# Substitutions in a minibinder against cysteine dioxygenase

The surface covered by this binder was a stretch of strands and adjoining loops on a cysteine dioxygenase from Pseudomonadota. It was largely polar, with arginine, histidine and glutamate side chains interspersed with prolines.

Target sequence: MTYTVETLSQQVRNTLLADPGLSGRDTVRALLEEVARDSAFAQQYLGDDQPQRKLLYQDPDLGFAILGHVFHEARRTQPHDHGSSWAIYAQIAGVTTMDGWEVVEPATAETPGKVRLRDSATLTPGTARVYNEGEIHSPRREGSAKLIRIEGNPNQSGPRLAWEPV

Starting binder, 85 residues: QLGPYERFSRAEKYAFLLLLRVLREKYERGELPPEFEQYLSPDLNAVAKNFFQVMQENQNRIGIDLEDILFSPESREELREFLRQ

All structures and outcomes described here were computed, and none was measured in a laboratory.

In the starting model, binder helix 4 lay against target Arg53 and Leu55, while helix 5 reached target Arg75, His80 and Arg149. Helix 6 met target Glu164, and the beginning of helix 1 touched the target loop around Ala109. Each trial was made in, and compared with, the best design up to that point, called the parent sequence.

## Trial 1: R10D

Binder Arg10, in helix 1, shared a backbone hydrogen bond with target Ala109. When placed in the parent sequence, R10D shifted predicted binding unfavorably and was not kept. The variant could not be positioned reliably on the target. One possible cause was repulsion between the new carboxylate and nearby target Glu110.

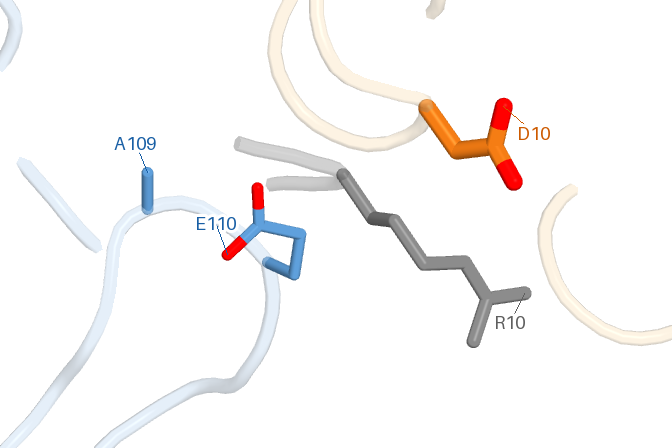
R10D beside target Ala109 and Glu110, with the old side chain in gray, the new one in orange and target residues in blue. Each close-up shows one of several predicted models, with close polar atoms joined by dashes; the discussion ignores those that don't recur across predictions.

## Trial 2: Q59Y

Binder Gln59, in helix 4, rested against target Arg53. The predicted effect of Q59Y, judged against the parent sequence, was a reduction in binding, and glutamine stayed. No dependable arrangement of the complex emerged, though the aromatic ring may have been too bulky for a place occupied by a slender amide.

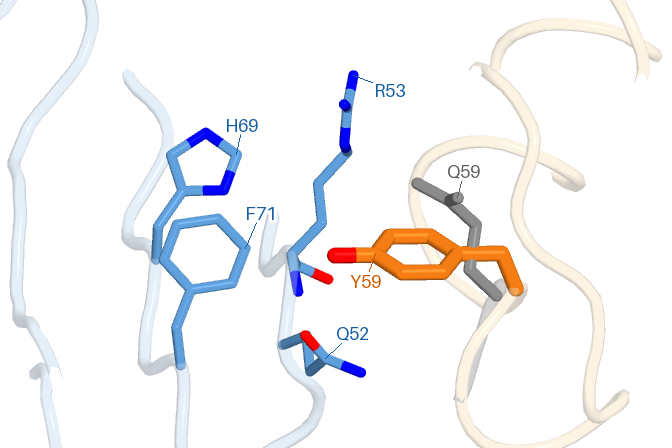
Q59Y with target Gln52, Arg53, His69 and Phe71, the old binder superimposed on the new pose.

## Trial 3: N60D/D68N/S72Q

Binder Asn60 hydrogen-bonded to target Arg53 and touched Leu55. Binder Asp68 formed a salt bridge with target Arg75 and a hydrogen bond with Gln52, while binder Ser72 only grazed the surface. Once N60D/D68N/S72Q was made, the binder was expected to grip more loosely, and the set was dropped. Its contacts were uncertain. Removing the charge facing target Arg75 was a plausible cost, but no substitution was tested separately.

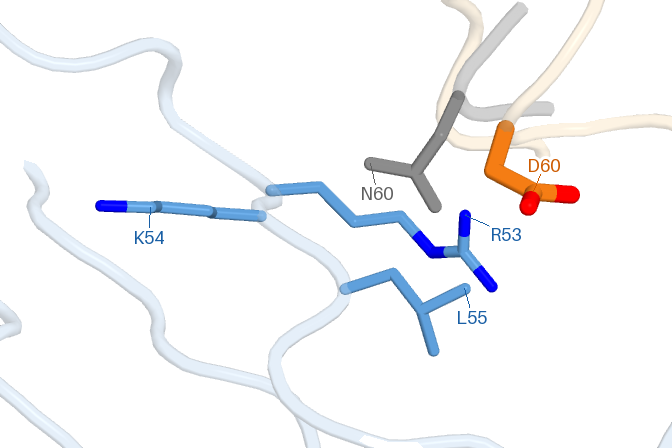
N60D with target Arg53, Lys54 and Leu55.

## Trial 4: A15R/Q56N/N60D

Binder Ala15 had no lasting contact, Gln56 hydrogen-bonded to the backbone of target Pro154, and Asn60 met target Arg53 and Leu55. Following A15R/Q56N/N60D, the design was predicted to bind more strongly and became the parent sequence.

Binder Arg15 reached the backbone of target Arg160 with a hydrogen bond, whereas the shorter Asn56 only brushed target Pro154 and Asn155. Binder Asp60 formed a salt bridge with target Arg53, lay against Lys54 and Leu55, and hydrogen-bonded to the Leu55 backbone. The added polar contacts may have helped, but the gain belonged to the combination.

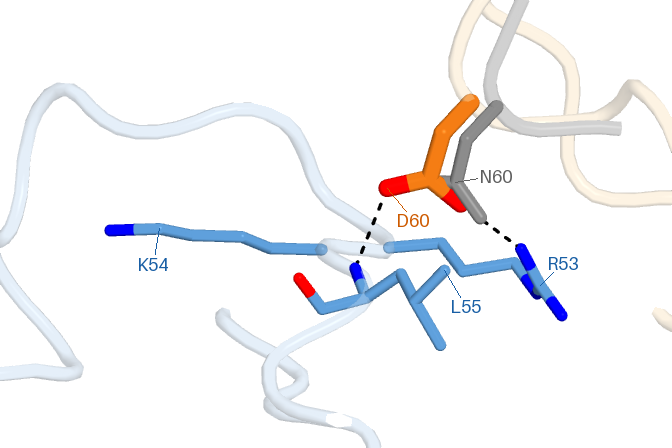
N60D beside target Arg53, Lys54 and Leu55.

## Trial 5: Q59M

Binder Gln59 now hydrogen-bonded to target Arg53 as well as resting against it. The Q59M variant was classed as sharply reducing predicted affinity and was set aside. No trustworthy placement was obtained. Methionine resembles glutamine in length but lacks its amide, which suggested that filling the space was not enough.

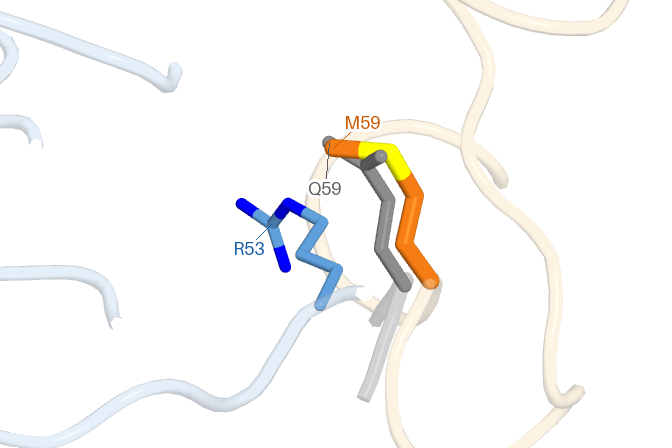
Q59M beside target Arg53.

## Trial 6: R76H

Binder Arg76, in helix 6, lay against target Gln78 and formed a salt bridge with Glu164. With R76H engineered in, the target was predicted to find the binder a tighter partner, and the substitution was carried forward.

His76 kept the contact with target Gln78 and hydrogen-bonded to Glu164, while binder Arg10 regained its backbone bond to target Ala109. A compact polar ring may have suited this site better than a long, flexible cation.

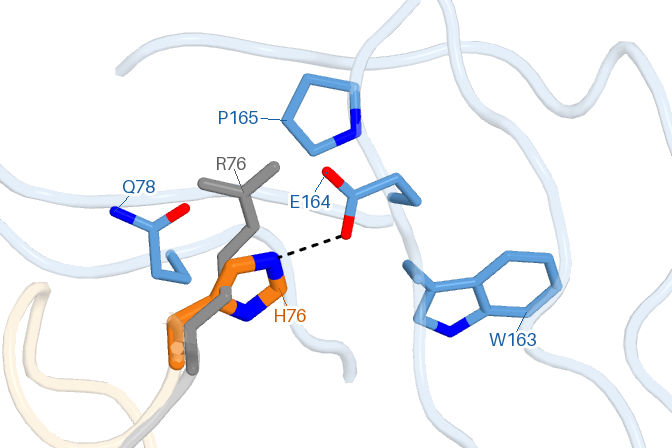
R76H with target Gln78, Trp163, Glu164 and Pro165.

## Trial 7: Q59D

Q59D replaced the binder amide that hydrogen-bonded to target Arg53 with a carboxylate. Placed in the parent sequence, it shifted modelled binding very unfavorably and was discarded. The complex had no well-defined geometry. Although an acid beside an arginine looks attractive, aspartate is shorter than glutamine and cannot donate a side-chain hydrogen bond, so fit probably mattered more than charge.

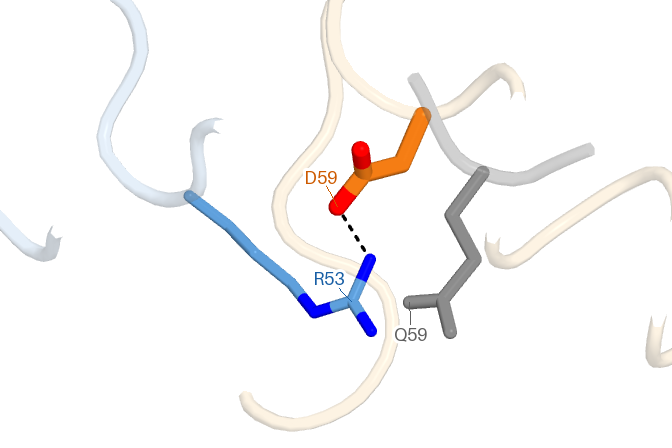
Q59D beside target Arg53.

## Trial 8: D60N

Binder Asp60 paired with target Arg53, touched Lys54 and Leu55, and bonded to the Leu55 backbone. The computed effect of D60N on binding was roughly neutral, and the parent sequence kept aspartate. Asn60 retained only the packing against target Leu55. The lost contacts did not account for so little change, and the result cautioned against crediting the gain in trial 4 to the salt bridge.

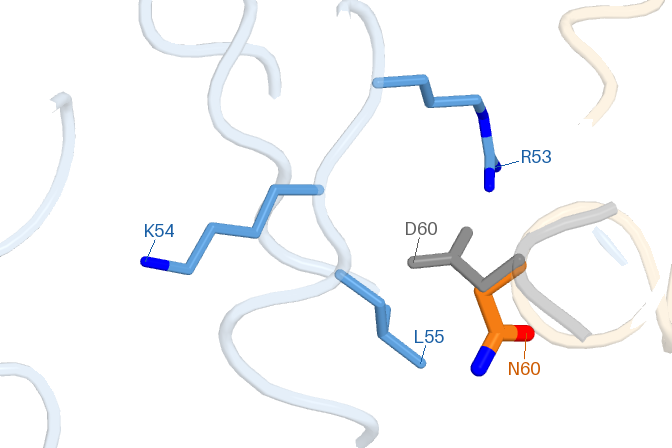
D60N with target Arg53, Lys54 and Leu55.

## Trial 9: E12V/E57N/F71K

Binder Glu12 skimmed target Pro159, and binder Glu57 touched target Asn155. Binder Phe71 lay against target His80 and Arg160 and shared a backbone hydrogen bond with Gln78. Once E12V/E57N/F71K was made, the predicted grip was far looser, and the parent sequence stood. The binder's position was unresolved. Exchanging an aromatic ring for a cation near target Arg160 could have been costly, though the other substitutions may have contributed.

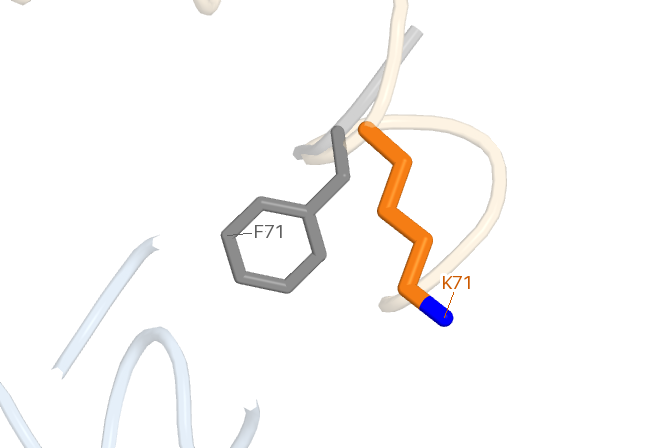
F71K with the old binder superimposed on the new pose and no target residue close enough to draw.

## Trial 10: E67M

Binder Glu67, in helix 5, hydrogen-bonded to target His80 and His82 and formed salt bridges with Arg149 and Arg160, close to the like charge of target Glu151. Following E67M, the design was predicted to bind much more weakly and was not retained.

Met67 merely rested on target His80. Binder Phe52 gained contact with target Gly158 and Pro159, while binder Arg10 lost its hold on target Ala109 and Glu110. The carboxylate's polar network apparently outweighed any repulsion from Glu151.

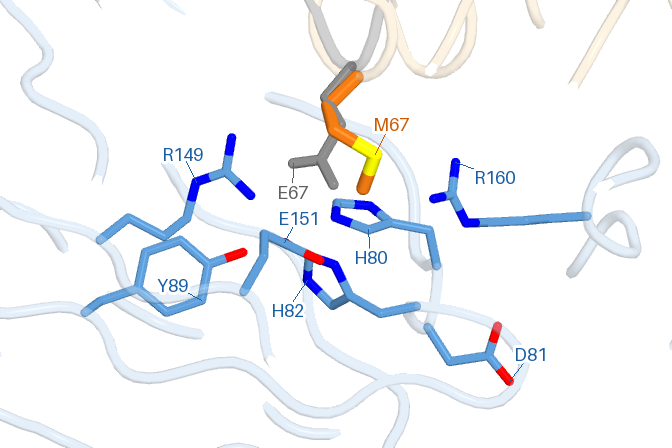
E67M among target His80, Asp81, His82, Tyr89, Arg149, Glu151 and Arg160.

## Trial 11: D60P

Binder Asp60 engaged target Arg53, Lys54 and Leu55 from within helix 4. The prediction classed D60P as strongly affinity-reducing, so aspartate remained. No reliable contacts could be assigned. Since asparagine had been tolerated, the likelier cause was proline's distortion of the helix rather than the missing charge.

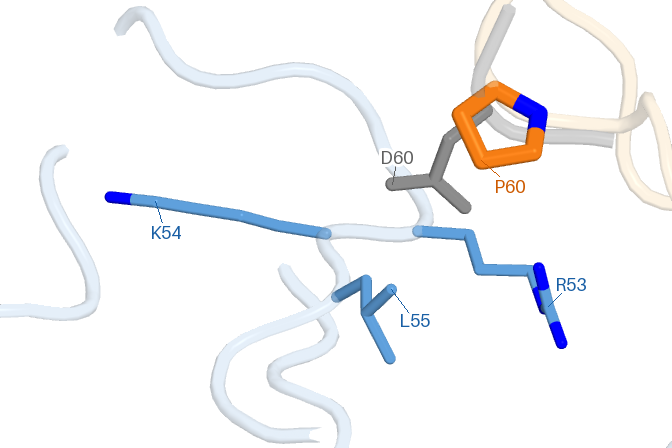
D60P with target Arg53, Lys54 and Leu55.

## Trial 12: M55L/F71Y/H76Q

Binder Met55 made no persistent contact, Phe71 met target Gln78, His80 and Arg160, and His76 met target Gln78 and Glu164. With M55L/F71Y/H76Q built in, the target was expected to find the binder a looser partner, and the set was dropped.

Leu55 stayed clear of the target. Tyr71 no longer touched target Arg160, and Gln76 lacked the bond to target Glu164. Binder Glu74 also lost its salt bridge to target Arg75, and the backbone bond of binder Arg10 moved from target Ala109 to Glu110. Any of these losses could have mattered.

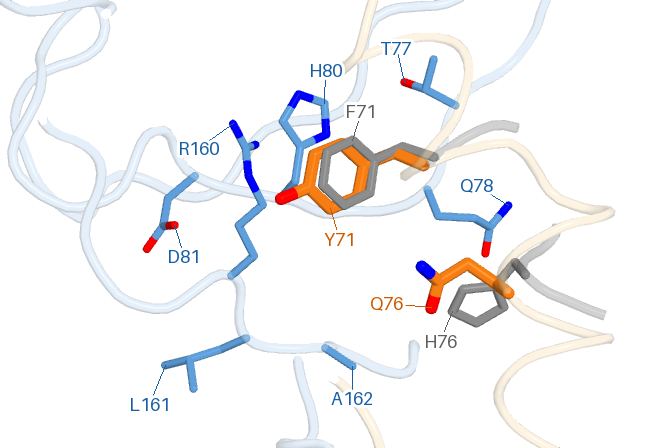
F71Y and H76Q with target Thr77, Gln78, His80, Asp81, Arg160, Leu161 and Ala162.

## Trial 13: R10V/Q59M/E67A

Binder Arg10 touched target Ala109 and Glu110, Gln59 bonded to target Arg53, and Glu67 engaged the target's histidine and arginine cluster. Introduced into the parent sequence, R10V/Q59M/E67A shifted predicted binding very unfavorably and was rejected. No credible binding mode remained. The result agreed with the earlier losses from Q59M and from replacing Glu67, but left the role of Val10 unknown.

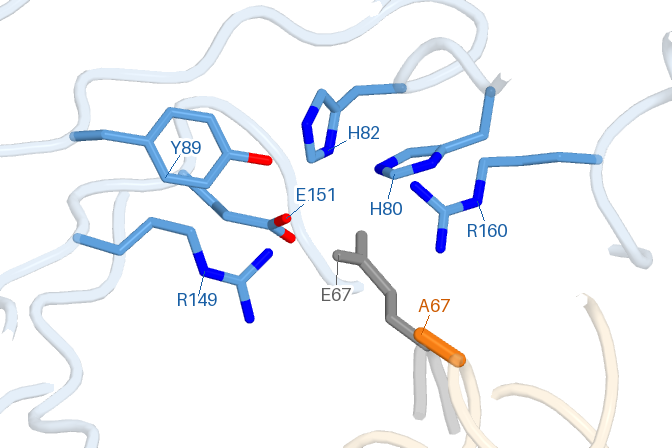
E67A among target His80, His82, Tyr89, Arg149, Glu151 and Arg160.

## Trial 14: D65P

Binder Asp65, in the loop before helix 5, hydrogen-bonded to target Gln52 and leaned on Arg53. The effect of D65P was a large reduction in predicted binding, and it was not kept. Pro65 scarcely reached target Gln52, and the salt bridge between binder Glu74 and target Arg75 disappeared. Besides removing a polar group, proline may have constrained the loop and displaced the segment after it.

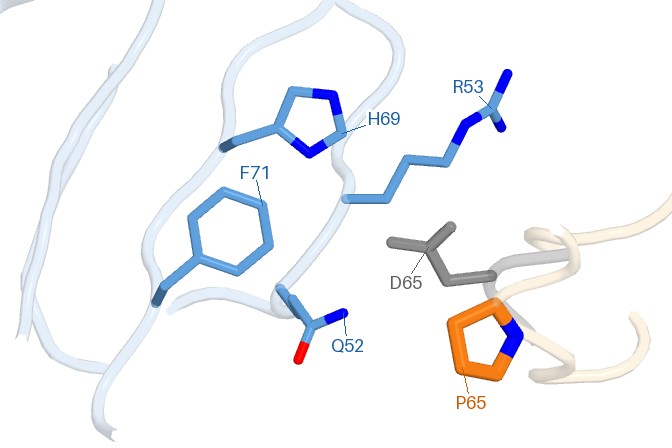
D65P with target Gln52, Arg53, His69 and Phe71.

## Trial 15: S9D

Binder Ser9, just before helix 1, sat against target Ala109. Once S9D was made, the modelled grip was looser than that of the parent sequence, and serine stayed. Asp9 still touched Ala109, but binder Arg10 lost its contacts with target Ala109 and Glu110. As with R10D, an acid may have been unwelcome beside this glutamate-bearing loop.

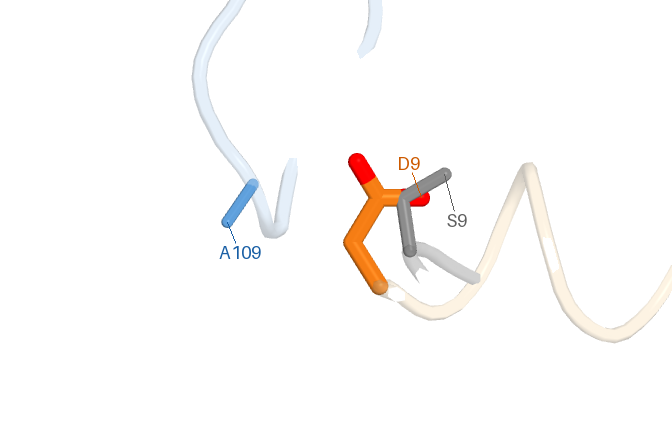
S9D beside target Ala109.

## Trial 16: E28R

Binder Glu28, farther along helix 1, had no regular contact with the target. Following E28R, the design was predicted to bind about as strongly as before, and the parent sequence was unchanged. Arg28 also found no partner, although binder Glu67 gained a hydrogen bond to target Tyr89. The charge reversal was probably tolerated because it lay outside the interface.

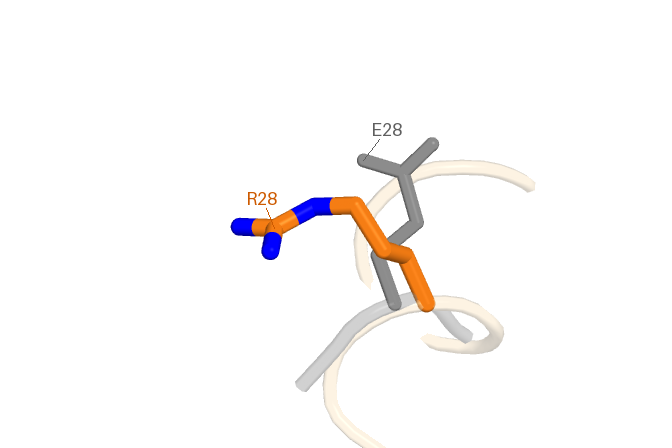
E28R, with no target residue near enough to be drawn.

## Trial 17: Q59Y/F71W/L79V

Binder Gln59 bonded to target Arg53, Phe71 met target Gln78, His80 and Arg160, and Leu79 lightly touched target Ala162. Q59Y/F71W/L79V was classed as greatly reducing computed affinity and was discarded. The variant could not be placed with any certainty. Q59Y had already been unfavorable alone in the starting design, so the result did not establish that Trp71 or Val79 was harmful.

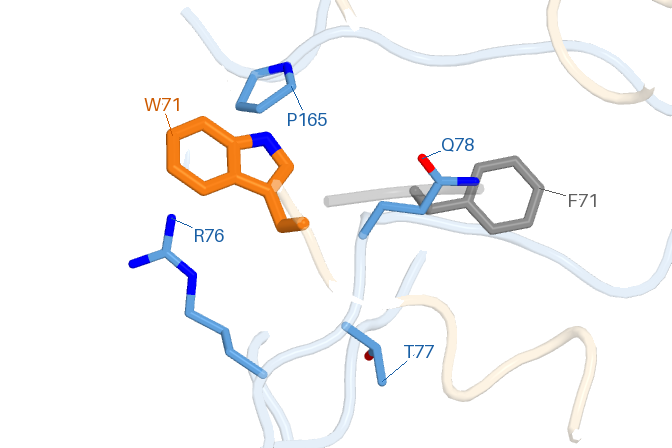
F71W with target Arg76, Thr77, Gln78 and Pro165, the old binder superimposed on the new pose.

## Trial 18: A11I

Binder Ala11, in helix 1, made only glancing contact with target Ala162. With A11I engineered in, the target was predicted to find the binder a tighter partner, and the substitution was kept.

Ile11 nestled against target Glu110, Thr111, Pro112 and Ala162. Binder Ser9 gained a hydrogen bond to the target Ala109 backbone and contact with Glu110, while binder Arg10 traded its earlier contacts for a backbone hydrogen bond to target Glu110. The branched nonpolar side chain probably filled space that alanine had left open between the target's loop and strand.

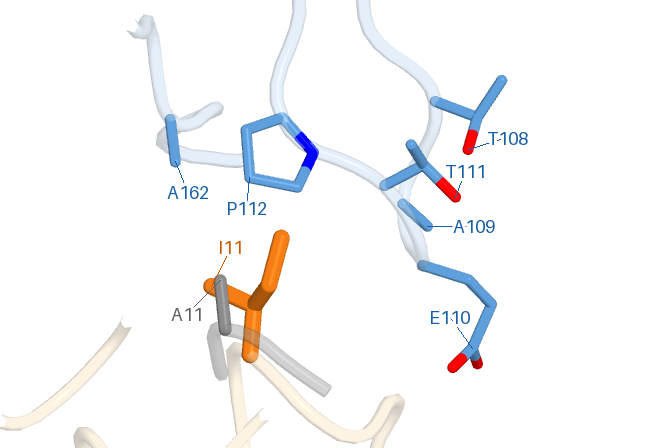
A11I with target Thr108, Ala109, Glu110, Thr111, Pro112 and Ala162.

## The resulting design and the target's preferences

The best design overall carried A11I/A15R/Q56N/N60D/R76H. Its predicted binding was far better than that of the starting binder, and its interface was modelled with confidence.

Final sequence: QLGPYERFSRIEKYRFLLLLRVLREKYERGELPPEFEQYLSPDLNAVAKNFFQVMNENQDRIGIDLEDILFSPESHEELREFLRQ

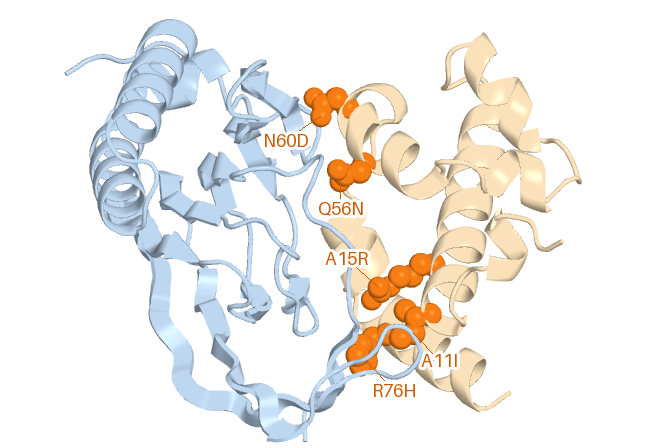
The whole final complex, with the target in pale blue, the binder in pale orange and side chains that differ from the start as orange spheres.

The predictions favored a binder that answered the target's basic surface with precisely placed polar groups. The clearest preferences were for glutamate at binder position 67, facing target His82, Arg149 and Arg160, and glutamine at 59, facing target Arg53. Position 60 accepted aspartate or asparagine, and aspartate at 65 suited target Gln52, though it was compared only with proline.

Around these, the predictions favored a larger nonpolar side chain, isoleucine, at binder position 11 and histidine at 76. Binder Arg15, Asn56, Asp68 and Phe71 belonged to the preferred interface but were varied only in combinations. The salt bridges from binder Glu74 to target Arg75 and from binder Arg80 to target Glu164 were never directly tested.

The changes to avoid in the binder, on the predicted evidence, were acids at 9 or 10, proline at 60 or 65, tyrosine, methionine or aspartate at 59, and loss of the carboxylate at 67.